# Shaping a minibinder against bacterial FolD

The starting design is a helical minibinder of 63 residues, modelled against the bacterial bifunctional protein FolD. All structures and binding effects described here come from computational prediction rather than measurement.

Target sequence: MITKIIDGRKIAKEITESLKTKVEDFIQKNRITPELAVIIVGEDPASLFYVKMIGKTCEKVSINFKEHNLSKETSPEELLKLINNLNKDKKISGIIVQVPLPKHINQDQIQEVVNPSKDVDCFNPINMGRLALGKPEFLPCTPYAVYELIKRENIEVEGKHTVIIGRSNIVGRPMALILLQKKEHANATITVCHSLTKDLIYFTRQADILIAAVGKPEIIKRDMVKEGAIIIDVGTNEVGGKLVGDVAYDEVLGKVSLVTPVPGGVGPITNVMLMQNTLKAAEKLVN

Starting binder sequence: MKRKFLNDLEGYNIDELVDEMREFLEDDFGLHFSDKDLRFMLYYLADNDEGENWYDDIEEIFD

Here is the predicted structure of the unmutated complex.
């Protein structure tokens, strides 16, 4: 069969353009610009890069962006005070506390203080709990990107068997909860596999939709998937100087109906979904 | 103003790109990143190619 390659960059561009229009309409209607506050404690270089890239994405969609740079010696009390001030500030739509935090600051305690209605990256356990109850405030950005890809590619999930490989709190667990919801584009039958799953192939061969989120290069091979399956590869790995996913991409071509590449599949969409959550947060604040 | 992107290059090698990025950051900005951080930056840029190249992205971020 001819495998369709899902173009994640094209999907991300479409979402970005649509979102810019929605944000600008929101601003015109409410005279309020959504604002994302990001707190960085210390000078971790990867964190600085990521925060700057978030700022560029905010610019593309007309969302205000404000960095709060604190020294690595900042006390937990000072950080909590800043978070509480941002929680109360009606101009702030979303709050991110960038991890990692210095060792003297308890990350879990800090994330629990962020107002759940401004927790746009879903680090507060209350938002995971709301998702588990089928009434999410926000969706974590990576599984949200997969969900959006499913919708935009018109992938039928209801009545289909979705197999998720990986059970992390940032991808696998929330992905299962999103697809279990009693709603359009959900109502899936879910199997979640992980490193202790015996006979992994037994489950992967049953998948109408296979979501790979393991972080192991090309671990999902041609003989592990069924004819006509839909493959969504969340992983990013390296082999021989090349970027690869968790799926042996070249091996599944001609056997599967749809596949996401790495790079250019899920990743580009993930980076935009934070903006969608930030707009949602702003919309709820004015209601 | 055309430059290379990971998704536009046949035969790219991540290790070579890491070395190029390290040299650029050190020479032009005086910044020193670990191997792990450089790879994270390259992975991110490879996914988020919107017609820009990574030299321009780095300049916008750290300039």
């Amino acid at each position: 069969m001819i495998t369709k390659i899902i173009d994640g960059r094209k999907i991300a561009k479409e979402i970005t353009e649509s979102l810019k229009t929605k944000v600008e309409d929101f601003i015109q209607k409410n005279r309020i610009t959504p604002e994302l506050a990001v707190i960085i404690v210390g000078e971790d270089p990867a964190s600085l890069f990521y925060v700057k890239m978030i700022g560029k994405t905010c610019e593309k969609v007309s969302i205000n962006f404000k960095e709060h740079n604190l020294s690595k010696e900042t006390s937990p009390e000072e950080l909590l005070k800043l978070i509480n001030n941002l929680n109360k500030d009606k101009k702030i739509s979303g709050i991110i506390v960038q991890v990692p935090l210095p060792k003297h600051i308890n990350q879990d305690q800090i994330q629990e203080v962020v107002n759940p209605s401004k927790d746009v990256d879903c680090f507060n356990p209350i938002n995971m709990g709301r998702l588990a109850l089928g009434k999410p405030e926000f969706l974590p950005c990576t599984p949200y990107a997969v969900y959006e890809l499913i919708k935009r590619e018109n992938i039928e999930v209801e009545g289909k068997h979705t197999v998720i490989i990986g059970r992390s709190n940032i991808v696998g667990r929330p992905m299962a909860l999103i697809l279990l919801q009693k709603k359009e584009h959900a109502n899936a039958t879910i199997t979640v596999c992980h490193s202790l799953t015996k006979d992994l192939i037994y489950f992967t061969r049953q998948a109408d939709i296979l979501i790979a989120a393991v972080g192991k290069p090309e671990i999902i091979k041609r003989d592990m998937v069924k004819e006509g399956a839909i493959i969504i590869d969340v992983g990013t790995n390296e082999v021989g100087g090349k970027l690869v996913g968790d799926v042996a991409y070249d091996e599944v071509l001609g056997k599967v109906s749809l596949v996401t590449p790495v790079p250019g599949g899920v990743g580009p969409i993930t980076n935009v979904m934070l903006m969608q959550n930030t707009l949602k947060a702003a919309e709820k604040l004015v209601n | 103003m055309k430059r290379k992107f990971l998704n536009d290059l046949e035969g790219y090698n991540i290790d070579e790109l890491v070395d190029e990025m390290r040299e650029f950051l050190e020479d032009d900005f005086g910044l020193h990143f670990s191997d792990k951080d450089l790879r994270f930056m390259l992975y991110y840029l490879a996914d988020n190619d919107e017609g820009e190249n990574w030299y321009d992205d780095i300049e916008e971020i750290f300039d």

The binder's third helix lies at the center of the interface. Its F40, M41, Y44 and L45 gather around target F49, while its D47 sits against the target segment from P263 to P268. On one side, binder I14, R39 and Y43 meet the target region from T236 to L243. On the other, the fourth helix reaches target F49, K52, M53 and K56.

Each variant is compared with the baseline, the best design up to that point.

## The third helix and its neighbors

Q: What does N13Q/D37E/A46R do to the starting design?

A: It is strongly disfavored by the calculation and is set aside. No reliable binding arrangement emerges, so the new contacts are unknown. In the baseline, binder N13 grazes target G240 and G241, binder D37 lies near target D44, and binder A46 rests against target P263. A long, charged arginine may suit that last site poorly, but the substitutions cannot be judged separately.

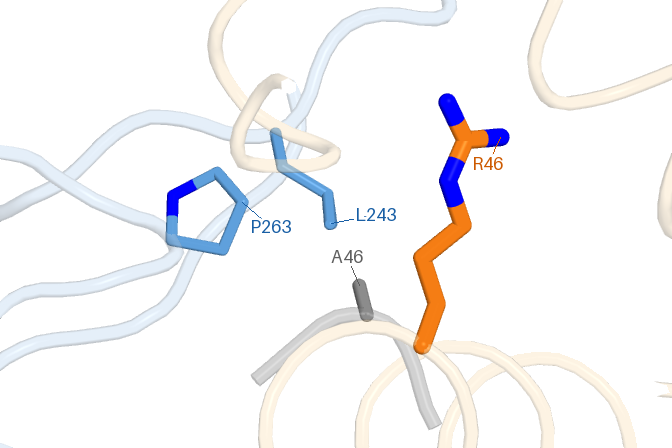
A46R overlaid on the earlier design's pose near target L243 and P263, with the old side chain gray, the new one orange and target residues blue. The close-ups each come from a single predicted structure, whose polar contacts are dashed; a bond that most other predictions lack is treated as absent in the text.

Q: How does I14T/D15H/D47K fare?

A: It is expected to reduce affinity sharply, and the baseline stays. The variant cannot be placed with confidence. Threonine offers less nonpolar surface where binder I14 met target E238 and G241 to L243. Lysine reverses the charge of binder D47, which hydrogen-bonded to the backbone of target G264. Either change could contribute.

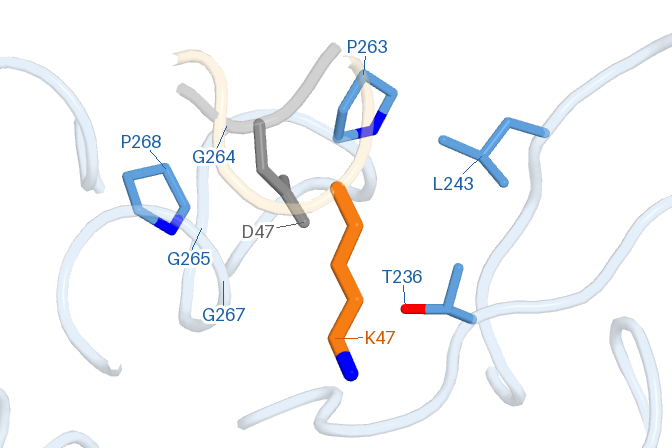
D47K beside target P263, G264, G267 and P268.

## Around target P45 and F49

Q: What happens with F62Y, in the fourth helix?

A: The calculation favors it, and it becomes the baseline. Binder F62 lay against target F49, whereas the tyrosine contacts target P45 and L48 and hydrogen-bonds to the P45 backbone. The added hydroxyl probably anchors the ring while preserving nonpolar contact. Elsewhere, binder L9 now meets target L243.

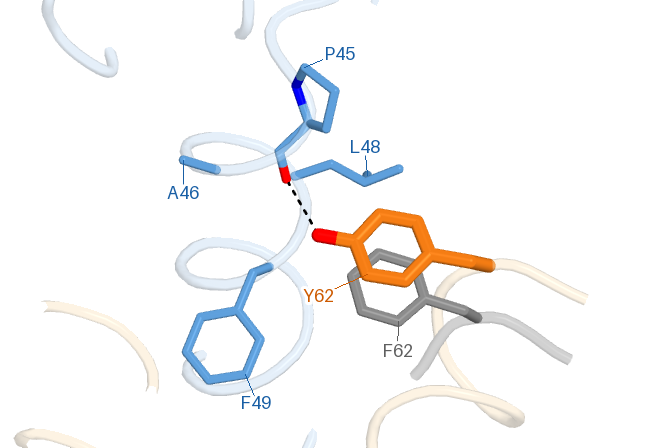
F62Y with target P45, A46, L48 and F49.

Q: What is the effect of F33L/L45Y/D57I?

A: It is expected to enhance affinity, and all three substitutions are carried forward. Binder L33 keeps the old ring's contact with target P45 but not with target A46. Binder residue 45 leaves target F49, and residue 57 trades its salt bridge to target K56 for a light touch on M53 and K56. Binder W54 gains contact with target F49, while binder L9 loses target L243. These changes are mostly losses and do not readily explain the gain.

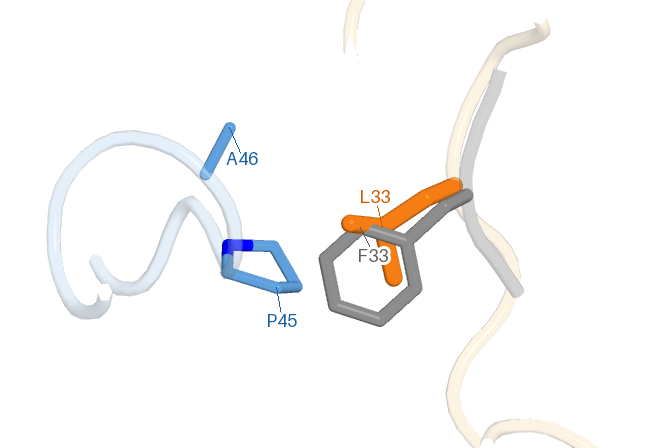
F33L next to target P45 and A46.

## Target K60 and the G264 loop

Q: Does E50D, in a binder loop, make a difference?

A: Predicted affinity is essentially unchanged, so the baseline keeps E50. Either acid forms a salt bridge with target K60, suggesting that this pairing tolerates a shorter side chain.

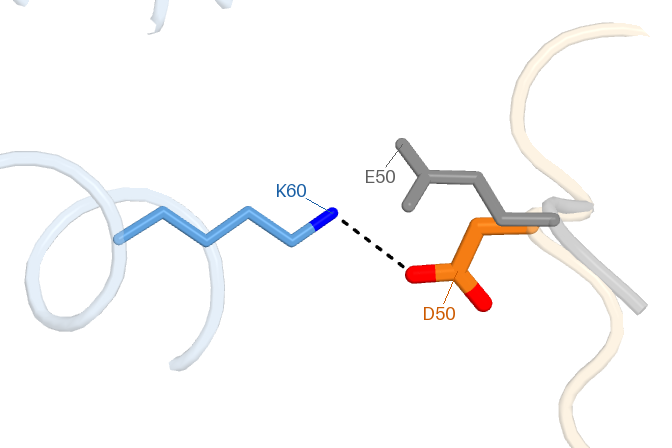
E50D opposite target K60.

Q: What about L9R/D47Y/E50D?

A: The calculation strongly disfavors this variant, and it is dropped. The new arginine reaches target Y249, and the bridge to target K60 persists. Binder Y47 hydrogen-bonds to target T236 and still touches G267, but loses the aspartate's links to target R9, P263, G264 and P268. Binder Y44, A46 and W54 also lose contacts, although N48 and E52 gain some. Since E50D alone is neutral, a bulky ring disturbing the fit at position 47 is a plausible cause, though L9R may contribute.

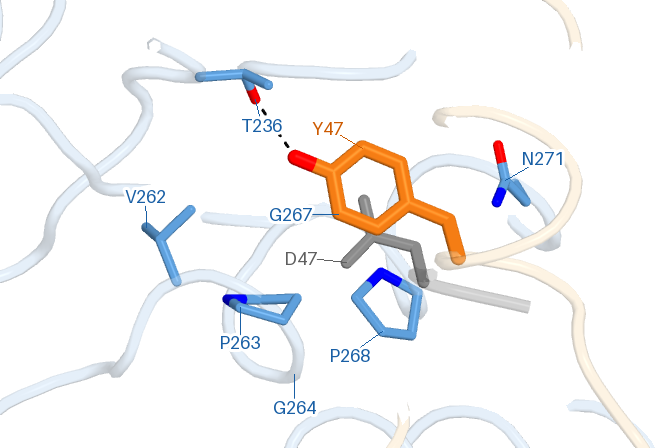
D47Y among target T236, P263, G264, G267 and P268.

## Along the third helix and its adjoining loop

Q: What follows from D37S alone?

A: It is expected to reduce affinity and is not kept. Binder D37 rests against target A46, close to the like-charged target D44. Serine removes that possible repulsion but only brushes the alanine. In this baseline, the lost contact may matter more than the relief of charge.

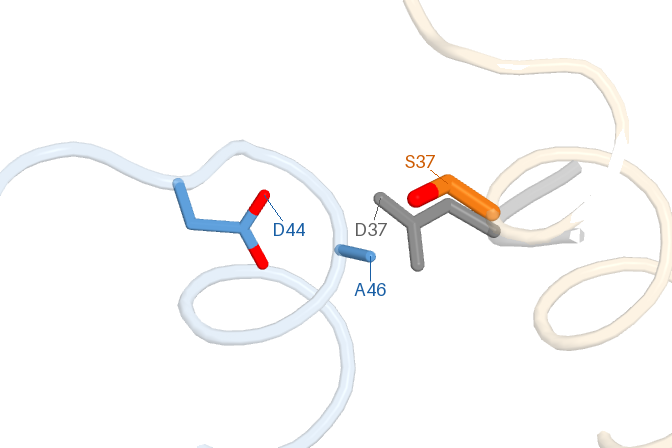
D37S near target D44 and A46.

Q: How does D37I/Y43E/N48M compare?

A: It is heavily disfavored by the calculation, leaving the baseline in place. The model finds no dependable pose. Binder Y43 had lain against target T236, E238 and L243 and hydrogen-bonded to E238. Glutamate removes the ring and would put one acid beside another, a likely penalty that this combined variant does not isolate.

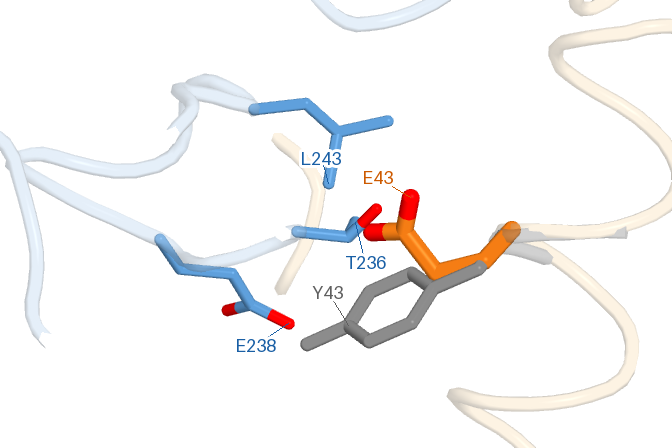
Y43E overlaid on the earlier design's pose, with target T236, E238 and L243.

Q: What does L33M do?

A: The calculation shows no clear preference, and L33 stays. Methionine touches target A46 as well as the P45 that leucine already reaches. Either nonpolar side chain appears adequate in this loop.

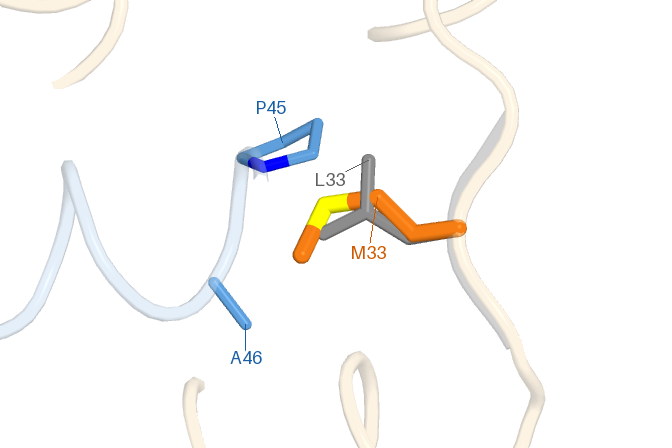
L33M beside target P45 and A46.

Q: And Y44M, at the center of the interface?

A: Affinity is expected to fall, so the tyrosine is retained. Binder Y44 spans target F49, Y50, M53 and N271, while methionine reaches only Y50 and M53. Binder F40 also loses target Y50, and binder Y62 loses its hold on target P45. New contacts from binder M41, Y45 and I57 apparently do not compensate. The broad ring may help seat its neighbors as well as cover the target.

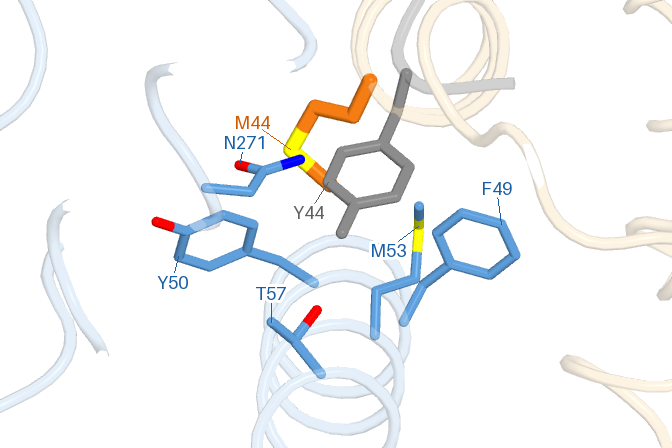
Y44M among target F49, Y50, M53 and N271.

## Across the interface, from target L243 to P45

Q: What comes of R39V/D47I/I61E?

A: A large loss of affinity is predicted, and the variant is discarded. Its placement is too uncertain to assign contacts. The substitutions remove the charge that paired with target E238, remove the carboxylate that bonded to target G264, and put an acid where isoleucine met target F49 and K52. Any of these could be costly.

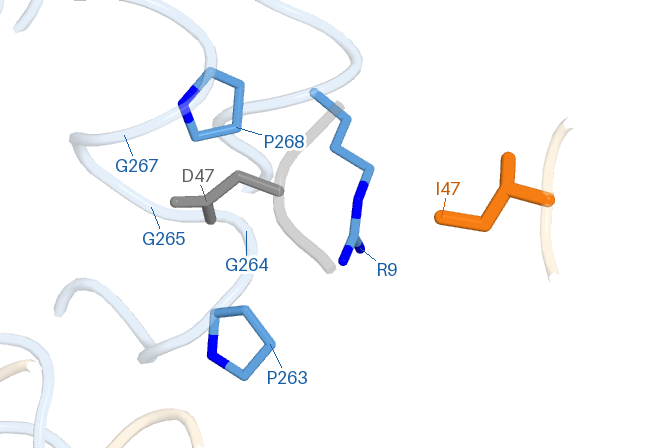
D47I overlaid on the earlier design's pose, near target R9, P263, G264 and P268.

Q: What comes of L9Y/A46I/N48Y?

A: It is favored by the calculation and becomes the baseline. Binder I46 keeps alanine's backbone hydrogen bond to target R9 and its contact with P263, and extends to target L243. Binder Y48 lies against target M53, where asparagine only skimmed target P268 and N271. Binder Y9 grazes target R9, which gains contact with binder D49 but loses its bond to the binder D47 backbone. Binder L33 and M41 also reach target A46. Fuller nonpolar coverage may explain the gain, though no single substitution can be credited.

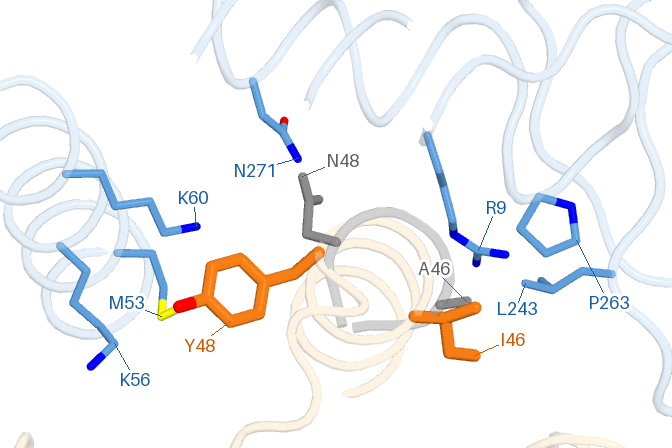
A46I and N48Y with target R9, M53, L243, P263 and N271.

Q: How does the design respond to L31F/D37N/F40I?

A: The variant is expected to reduce affinity and is not adopted. Binder residue 31 loses target P45, residue 37 shifts from target A46 to P45, and residue 40 leaves target Y50 for A46. Farther along, binder R39 and Y43 lose packing against target E238 and T236, respectively, while binder Y44, Y45 and D47 gain contacts. Losing the aromatic pairing with target Y50 may be part of the cost.

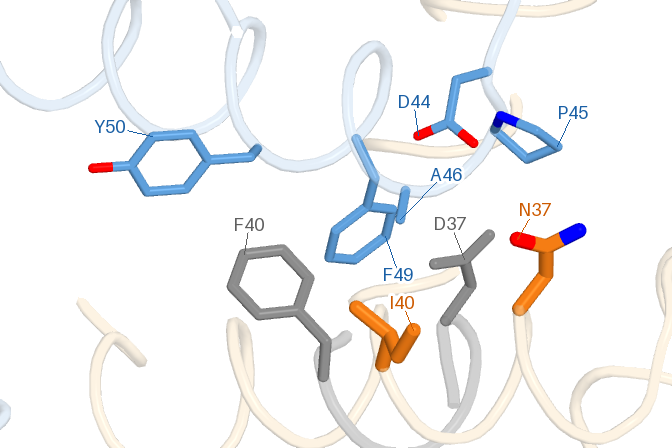
D37N and F40I near target D44, P45, A46, F49 and Y50.

## The flanks of the interface

Q: What is the result of K36E/G51Y/I61V?

A: It is strongly disfavored by the calculation, so the baseline stands. Binder positions 36 and 51 make no lasting target contact before or after. Binder V61 keeps target F49 and K52 and adds L48. Binder Y12 gains contacts while L33, D37 and R39 lose some, but these shifts do not explain so large a decline. Replacing a flexible loop glycine might strain the binder itself.

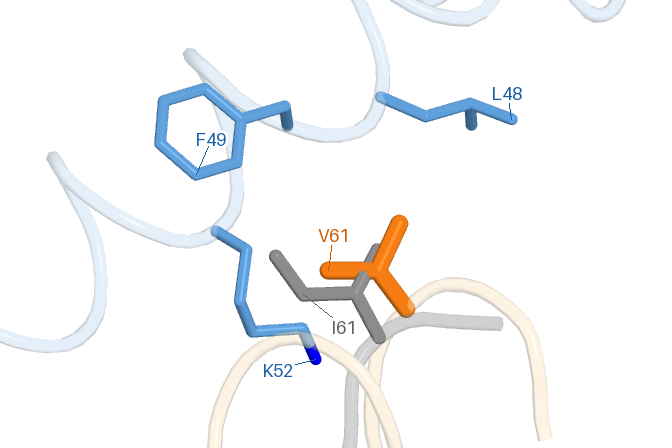
I61V against target L48, F49 and K52.

Q: What does N13T change?

A: Expected affinity stays about level, and N13 remains. Asparagine lightly touches target G240 and G241, while threonine sits more firmly against G241. Binder Y44 gains a hydrogen bond to target N271, and binder L33 loses target A46, with no evident net benefit.

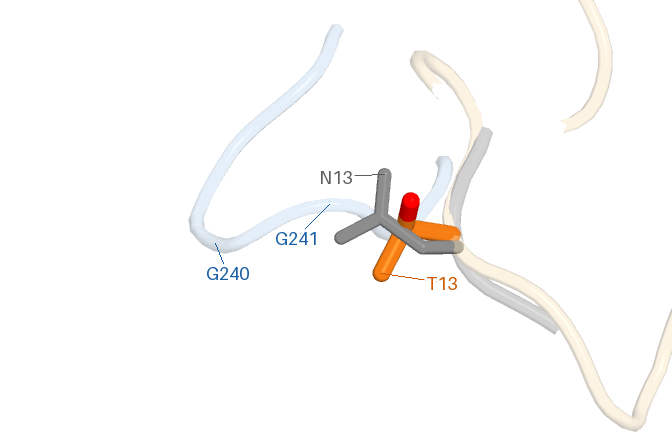
N13T beside target G240 and G241.

Q: How does L6K/D37S/E50D fare?

A: It is neither favored nor disfavored by the calculation, and is not carried forward. Binder residue 6 has no stable target contact in either form, D50 preserves the bridge to target K60, and S37 again only brushes target A46. The earlier cost of D37S therefore seems to depend on context. A new contact between binder Y48 and target K60 may offset it.

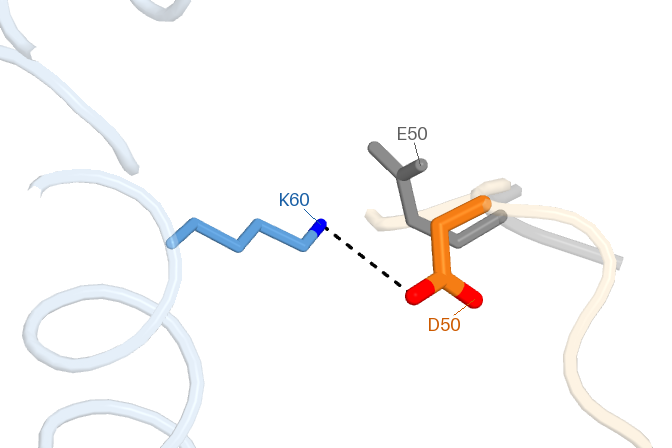
E50D with target K60.

## The surface between target A46 and F49

Q: What happens with M41I?

A: It is expected to reduce affinity, so M41 is kept. Methionine spans target A46 and F49, but the shorter, branched isoleucine reaches only F49. Binder L33 also loses target A46, and binder R39 loses packing against target E238, while contacts around binder Y44 and D47 rearrange. Methionine's reach and flexibility probably suit this site better.

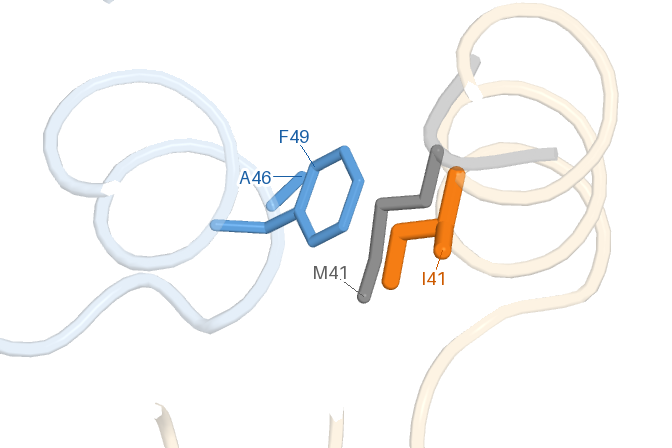
M41I next to target A46 and F49.

## The interface as a whole

The best design carries L9Y/F33L/L45Y/A46I/N48Y/D57I/F62Y. The calculation strongly favors it over the start, and its interface is modelled with confidence.

Final binder sequence: MKRKFLNDYEGYNIDELVDEMREFLEDDFGLHLSDKDLRFMLYYYIDYDEGENWYDIIEEIYD

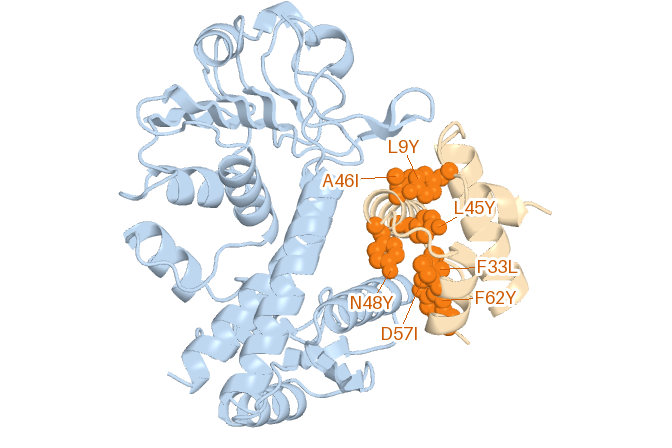
The final complex, with the target pale blue, the binder pale orange and side chains that differ from the start shown as orange spheres.

The predictions favor broad nonpolar coverage of target F49, Y50 and M53, supplied by aromatic binder residues at 40, 44, 48 and 54, methionine at 41, and isoleucines at 58 and 61. Single substitutions give the clearest support for binder M41, Y44 and Y62, the last adding a hydrogen bond to the target P45 backbone. Binder position 33 accepts leucine or methionine.

Toward target L243 and G264, the favored design uses nonpolar binder I14 and I46, a hydrogen-bonding ring at Y43 and a short acid at D47, although the evidence here comes from combined substitutions. Complementary charges line the edges: binder R39 pairs with target E238, binder D49 with target R9, either acid at binder 50 with target K60, and binder E52 and E60 with target K56.

The predictions argue against trading binder Y44 for methionine or M41 for isoleucine, and suggest caution in shrinking D37. Every variant that replaces binder D47 is strongly disfavored, as are the combinations that put an acid at 43 or 61, arginine at 46, or K36E, G51Y and I61V together.